A tryptophan, next to last in its chain, offers a broad aromatic surface at the binding site of a SnoaL-like domain-containing protein from Actinomycetes. The binder facing this target is a nanobody. Every structure and binding effect described here is predicted by computation rather than measured.

Target sequence: MPGYVPTADDVASVLAWFDTYDALAAARDYEAMADVAVFPLNEVTDDGKGNASATQTDRAAYVAQMAQVMGGADDVKLETTRTPHFLSDSLVFVISDGTMTYQGETTPIRYGDLLLKTGGEWKFQTMVQGGWG

Starting nanobody: QVQLVESGGGSAQPGGSLRLSCAVSGSIFSIFRMGWFRQAPGKQRELVARINAVTGKKNYADSVKGRFTISRDNGWNTVYLQSNSLKPEDSAVYYCNVVKVYFQVKVAYDYWGQGTQVTVSS

In silico complex, binder last:
């Protein structure tokens, strides 16, 4: 058997963490959202033509961006299932699969998040969105 | 952040062609959709054409179907609107639009360019 095998408690901790994060985002608590990320925050995407890239955002830029975006944005409906893939007891890659509905158009989506544990707390380190076509 | 700058507008004769370009700068992270809208004086801004970044599906307003084509270049740096068989009714300010979706916070945000004037003589 390869690698680390997560316990039921490991899996539950990650899923509960996302429930907490979702509540912070719904409340538009940008400072609290930033407190559960590691900076520079890594964002990875691709161009739909076979090229991928990463960019990094510092804490102040992240807070400003979230305030701008979420203050003027429309909500989208996501119907996803999260599957944690533990690399160790402190490193987990979470795959989210499902659909997004926006302005009457439903689009299949799949994205990922790398969480790391530091000081006993899960935090975002990398956000991955790709599959542009 | 994303910034959009349109170009390629101007005057045309009926039946003529123009190619509008939109230079996209900044992060392409989470771009969901790109498109062109237009607004004539006294009218509401209306969709002209859009392309879904995930599926590649293109949508056109009925008034431009068969005459206009939306396209993009490598890495979503430039979005084009090839506008053929132009009519006086196509006269408007044309705006480039990019929609980004932030899955982790479940929101969509629209970015807009400054607009470029297209005038088709009557």
């Amino acid at each position: 058997m390869p690698g680390y095998v997560p316990t039921a408690d490991d899996v539950a901790s990650v899923l509960a963490w996302f429930d907490t994060y979702d509540a912070l985002a719904a409340a538009r608590d940008y400072e609290a959202m930033a407190d559960v990320a590691v900076f520079p925050l890594n964002e990875v995407t691709d161009d739909g033509k076979g090229n991928a890239s990463a960019t990094q955002t510092d804490r102040a830029a992240y807070v400003a961006q979230m305030a701008q975006v979420m203050g003027g944005a429309d909500d989208v409906k996501l119907e996803t299932t999260r599957t944690p893939h533990f690399l160790s007891d402190s490193l987990v890659f979470v795959i989210s699969d499902g659909t997004m509905t926006y302005q009457g158009e439903t689009t299949p989506i799949r994205y990922g998040d790398l969480l790391l544990k530091t000081g006993g707390e899960w935090k975002f380190q990398t956000m991955v969105q790709g599959g542009w076509g | 952040q994303v910034q959009l700058v349109e170009s390629g507008g101007g005057s045309a004769q009926p039946g003529g062609s123009l190619r509008l370009s939109c230079a996209v700068s900044g992060s392409i992270f989470s771009i969901f959709r790109m498109g062109w809208f237009r607004q004539a004086p006294g009218k509401q801004r209306e969709l002209v054409a859009r392309i879904n970044a995930v599926t590649g599906k293109k949508n056109y307003a009925d008034s431009v179907k068969g005459r206009f084509t939306i396209s993009r270049d490598n890495g979503w740096n430039t979005v084009y609107l090839q506008s053929n068989s132009l009519k006086p009714e196509d006269s408007a300010v044309y705006y480039c639009n990019v929609v980004k979706v932030y899955f982790q916070v479940k929101v969509a945000y629209d970015y807009w360019g400054q607009g470029t004037q297209v005038t088709v003589s009557s």

Numbering runs sequentially along each chain, without an antibody scheme. Swapped residues always belong to the binder, and the partners they touch belong to the target. Each variant is built on and compared with the template, the best design so far.

What does Y111N do to a CDR3 tyrosine that only grazes target V69?

Prediction: Computed binding stays about level, and the template is unchanged. N111 has no lasting partner, and the ring probably contributes too little to be missed.

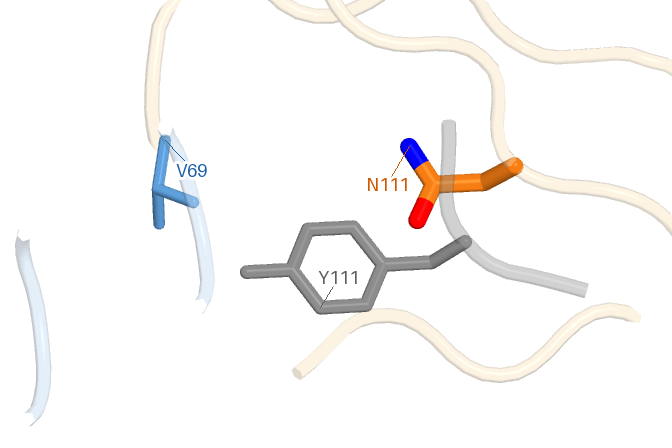
Y111N beside target V69, with the old side chain gray, the new one orange and the target blue. Only one of the repeated predictions is pictured each time, with dashes for its possible hydrogen bonds; the text goes by what most predictions agree on, which may be fewer bonds.

What follows from I28V/Y102G, where I28 in CDR1 rests on target T45 and D47, and binder Y102 in CDR3 on M66 and V69?

Prediction: The pair is predicted to weaken binding and is dropped. V28 only brushes W132, G102 hardly reaches V69 and Q129, and the nanobody shifts position. Lost packing or a floppier CDR3 could be responsible.

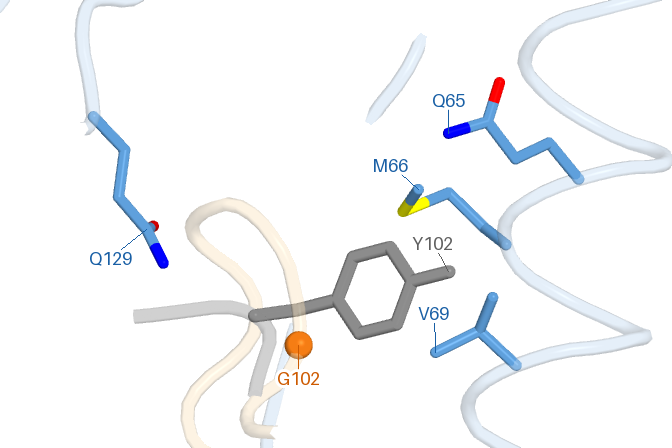
Y102G with target Q65, M66, V69 and Q129.

How does CDR3 take F103L/K106N/V107G/Y109L? F103 sits among target L78, M100, I109, Y111 and Q129, while K106 forms a salt bridge with D22 and a backbone hydrogen bond with V76. V107 touches A73, and Y109 covers Q68, V69, G72 and A73.

Prediction: The set is predicted to be tolerated, but is not carried forward. L103 occupies much the same pocket, N106 lies against V76 and L78, G107 makes little contact, and L109 keeps only Q68. Leucine appears able to stand in for the ring at 103.

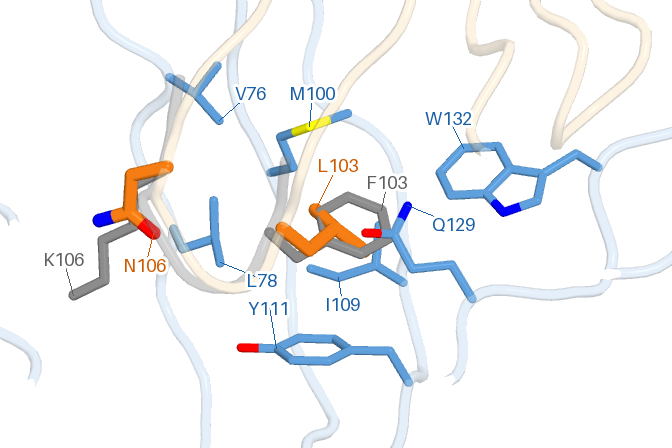
F103L/K106N with target V76, L78, M100, I109 and Y111.

What if Y102N alone replaces the binder ring that lies against target M66 and V69?

Prediction: Computed binding hardly moves, so the template stays. N102 merely skims M66 and Q129. The ring seems dispensable, which suggests that its loss alone does not explain I28V/Y102G.

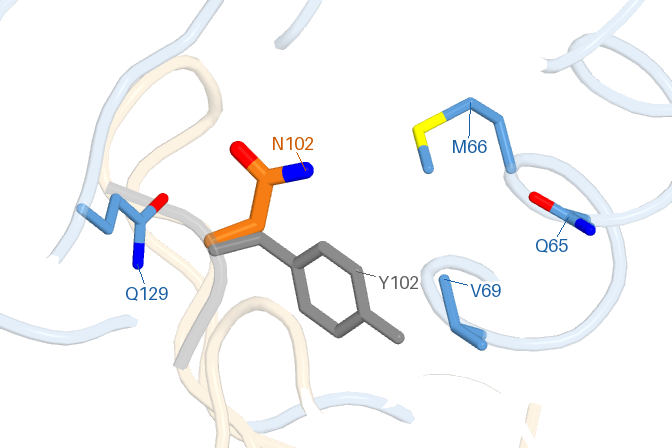
Y102N with target Q65, M66, V69 and Q129.

In CDR2, V54 leans on target T107. What does V54I change?

Prediction: The swap is predicted to strengthen binding and enters the template. I54 still meets T107, while binder T55 gains contact with P108, R50 a salt bridge with E105, and binder Y102 a hydrogen bond to Q65. The slightly larger hydrophobic side chain may seat CDR2 better along this strand.

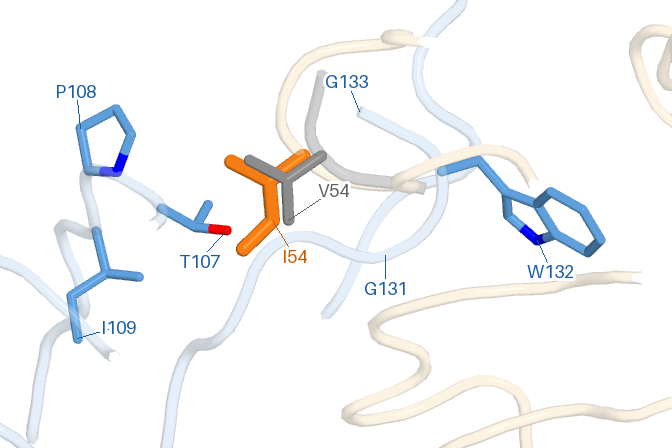
V54I with target T107, P108, I109 and W132.

Binder S30 is just within reach of target Q129, and K106 pairs with D22 and bonds to the V76 backbone. How does S30N/K106A fare?

Prediction: Computed binding is essentially unchanged, and neither swap is kept. N30 remains peripheral. A106 gives up the salt bridge but retains the backbone bond and touches L78, so the charge here appears optional.

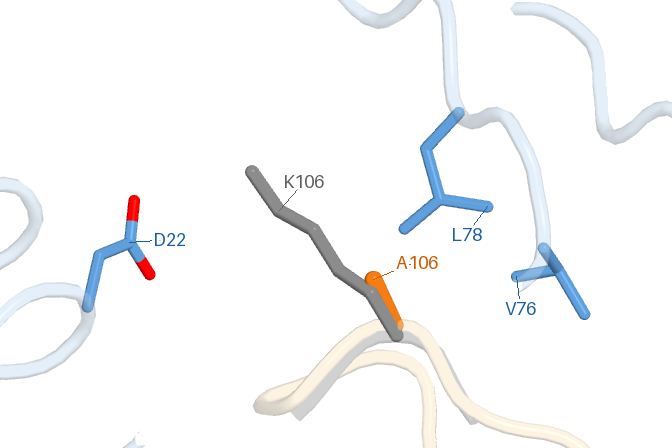
K106A with target D22, V76 and L78.

What comes of R50N/T55R/V101Y/K106I? R50 pairs with target E105, T55 touches P108, V101 meets M100 and bonds through its backbone to Q129, and K106 holds D22 and V76.

Prediction: Computed binding goes down sharply, and the variant is discarded. Y101 preserves the valine's contacts, but N50 has no steady partner, R55 only grazes G133, and I106 trades its polar bonds for packing against V76 and L78. Binder N52 also loses hydrogen bonds to E105 and T107. Loosening CDR2 and CDR3 together may explain the fall.

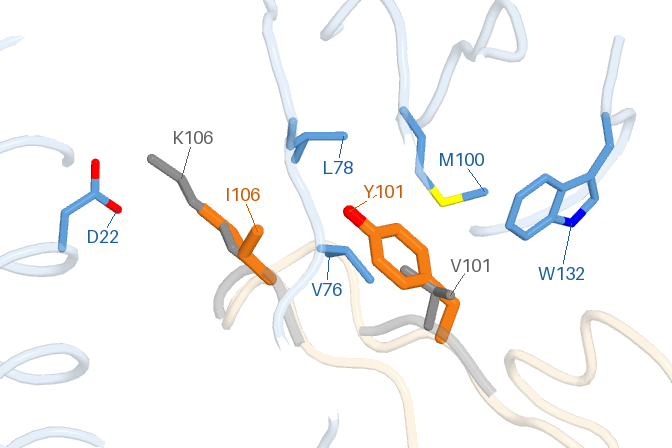
V101Y/K106I with target D22, V76, L78, M100 and W132.

Binder I28 now touches target T45 and W132, F29 spans E43 to T45 and M127 to Q129, F32 covers M100 and T107, and R50 pairs with E105. What happens with I28V/F29M/F32S/R50M?

Prediction: This combination is predicted to be damaging and is set aside. M29 keeps only T45, and the other new residues make faint contact at most. Removing both CDR1 rings plausibly leaves the target's strands poorly covered, though no single swap can be blamed.

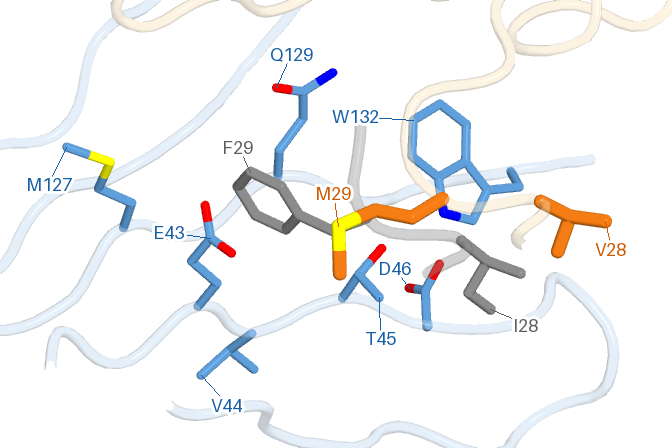
I28V/F29M with target E43, V44, T45, M127, Q129 and W132.

Binder Q104 hydrogen-bonds to target D113 beside F124 and M127. What is the effect of Q104R?

Prediction: Arginine is predicted to be tolerated, and the template keeps glutamine. R104 forms a salt bridge with D113, bonds to Q129 and the G112 backbone, and lies along target Y111, F124 and M127. These richer contacts bring no clear gain, perhaps because burying a charge has a cost or because hydrogen bonds are lost elsewhere.

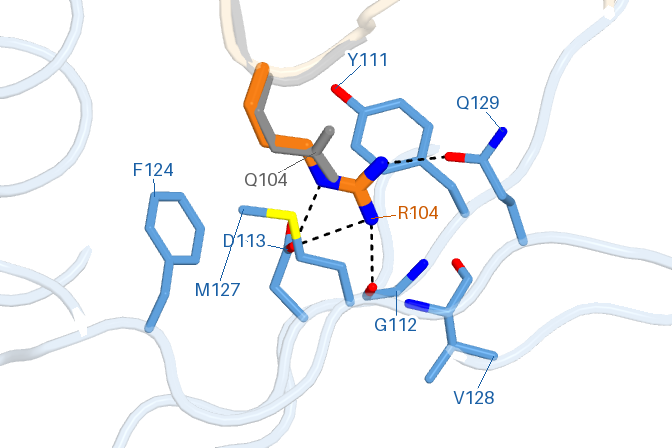
Q104R with target Y111, G112, D113, F124, M127 and Q129.

Where does Y102S/F103I/V105M/V107M lead? Binder Y102 contacts target Q65, M66 and V69, F103 fills the pocket by L78, V105 nestles among Y21, A25, M66 and M70, and V107 touches A73.

Prediction: Computed binding goes down, leaving the template in place. I103 stays in the pocket, but S102 loses the helix, M105 moves to Y62 and M66, and M107 to V69. CDR1 sheds contacts too. The longer methionines may displace the loop, although their effect is not isolated.

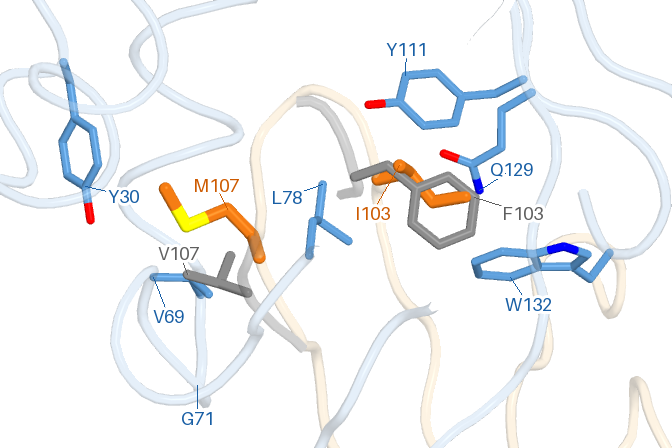
F103I/V107M with target V69, L78, Y111, Q129 and W132.

What about I54N/Y102T/A108P/D110E? I54 rests on target T107 and binder Y102 on the helix around M66. A108 shares a backbone hydrogen bond with D74, and both A108 and D110 contact target Y102.

Prediction: The variant is predicted to weaken binding greatly and is not kept. N54 still meets T107 and adds W132 and a bond to the P108 backbone, while T102 and E110 make only glancing contacts. Binder P108 touches A73, V76 and target Y102 but loses the D74 bond, and V105 leaves Y21, A25 and M70. Proline, rigid and lacking a backbone NH, may distort CDR3, though the other swaps could share the blame.

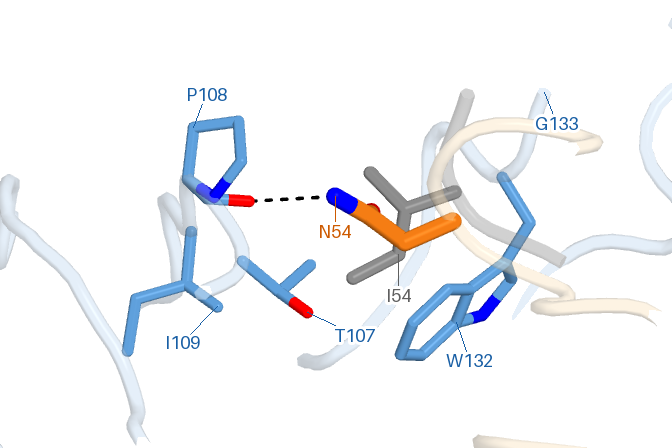
I54N with target T107, P108, I109, W132 and G133.

How does S30N/F103L/Q104R/D110N compare? S30 grazes target Q129, F103 fills the pocket by L78, Q104 hydrogen-bonds to D113, and D110 to target Y102.

Prediction: Together the swaps are predicted to be advantageous, and all join the template. N30 stays marginal, L103 touches L78, Q129 and target Y111, and N110 keeps its hydrogen bond without the charge. R104 pairs with D113 and bonds to Q129 and the backbones of G112 and V128. The first three swaps each appear in earlier neutral variants, so the gain may reflect D110N or the combination.

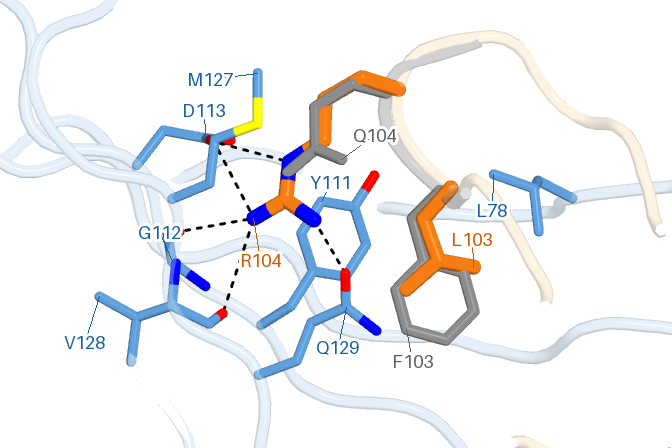
F103L/Q104R with target L78, Y111, G112, D113, V128 and Q129.

Binder F29 lies across target E43, V44 and M127 to Q129, while R50 now only skims Q103 and E105. What does F29Y/R50L do?

Prediction: These swaps are predicted to weaken binding and are left behind. Y29 gains T45 but loses M127 and V128, and L50 finds no stable partner. Binder R33 loses contacts with target Y102 and E105, and I54 its backbone bond to G133. The added hydroxyl may reposition CDR1, or arginine at 50 may matter indirectly.

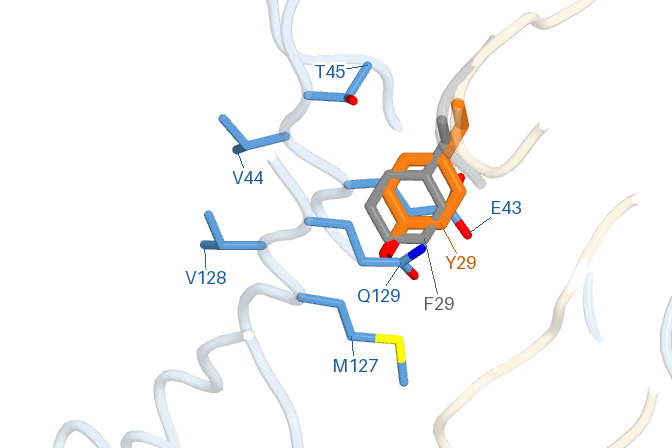
F29Y with target E43, V44, T45, M127, V128 and Q129.

What results from I31T/K106A, given that I31 brushes target W132 and K106 contacts D22, V76 and L78?

Prediction: Computed binding holds roughly steady, and the template stands. T31 brushes W132 just as lightly, and A106 keeps L78 and the V76 backbone bond. Again the D22 salt bridge seems expendable.

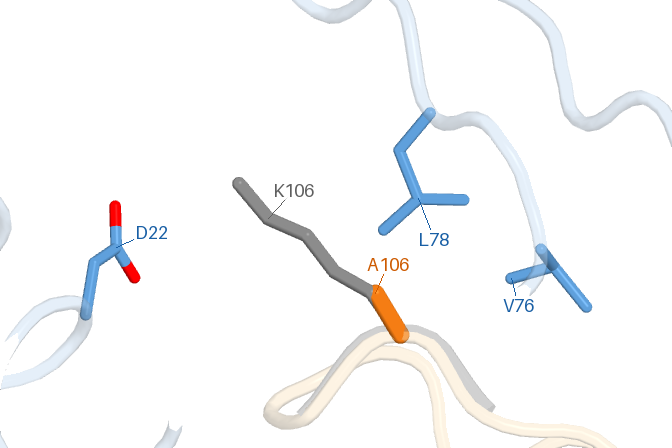
K106A with target D22, V76 and L78.

And I31T/R33F? I31 grazes target W132, while R33 lies against target Y102, hydrogen-bonds to Q103 and forms a salt bridge with E105.

Prediction: Computed binding goes up, and both swaps are kept. T31 remains marginal, while F33 settles against target M100, Y102 and E105. Binder N30 gains a bond to Q129 and F32 reaches I109, although F29 loses V44 and M127. An aromatic ring may suit this methionine and tyrosine surface better than a charge does, but neither swap is tested alone.

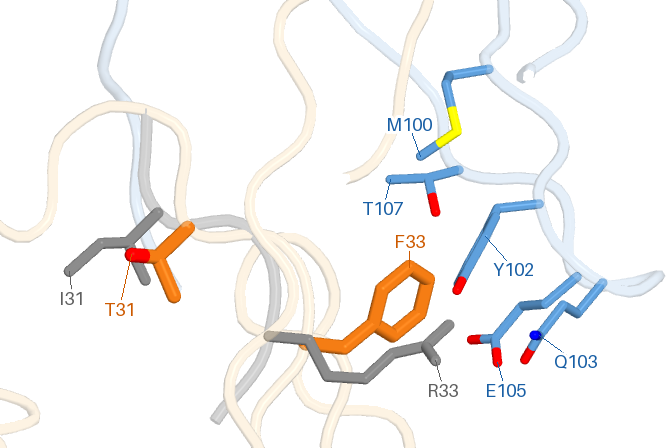
I31T/R33F with target M100, Y102, Q103, E105 and T107.

The best design overall carries S30N/I31T/R33F/V54I/F103L/Q104R/D110N. Its computed binding is far better than that of the starting nanobody, and its interface is modelled with confidence.

Final nanobody: QVQLVESGGGSAQPGGSLRLSCAVSGSIFNTFFMGWFRQAPGKQRELVARINAITGKKNYADSVKGRFTISRDNGWNTVYLQSNSLKPEDSAVYYCNVVKVYLRVKVAYNYWGQGTQVTVSS

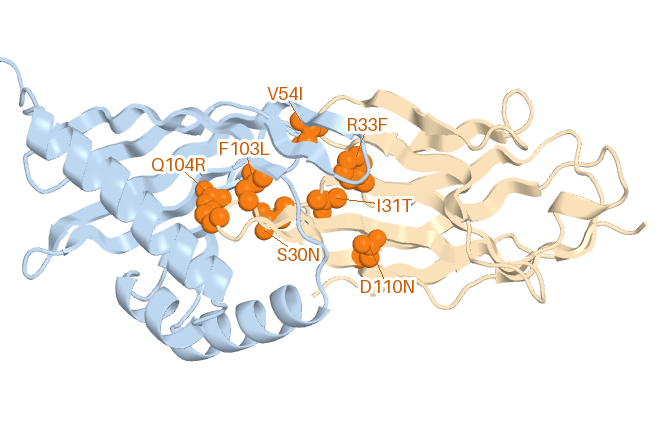
The final complex, with the target pale blue, the binder pale orange and side chains that differ from the start as orange spheres.

Against this target, the predictions favor a CDR3 that combines hydrophobic packing with a polar anchor. That means leucine or phenylalanine at binder 103 against target L78, M100, I109 and Y111, a hydrogen-bond donor at 104 facing D113 (arginine in the best design), and a compact valine at 105 against A25, M66 and M70. Backbone bonds from binder 106 and 108 to target V76 and D74 hold the rest of the loop, with asparagine at 110 bonding to target Y102. Outside CDR3, they favor phenylalanines at binder 29, 32 and 33 across the target's strands, N52 bonding to target E105 and T107, and isoleucine at 54 against T107 and W132.

The rings at binder 102 and 111 and the charge at 106 appear optional. The changes to avoid, each seen only alongside other swaps in variants predicted to bind less well, include shrinking I28, replacing F29, F32 or R50, lengthening V105 and putting proline at 108.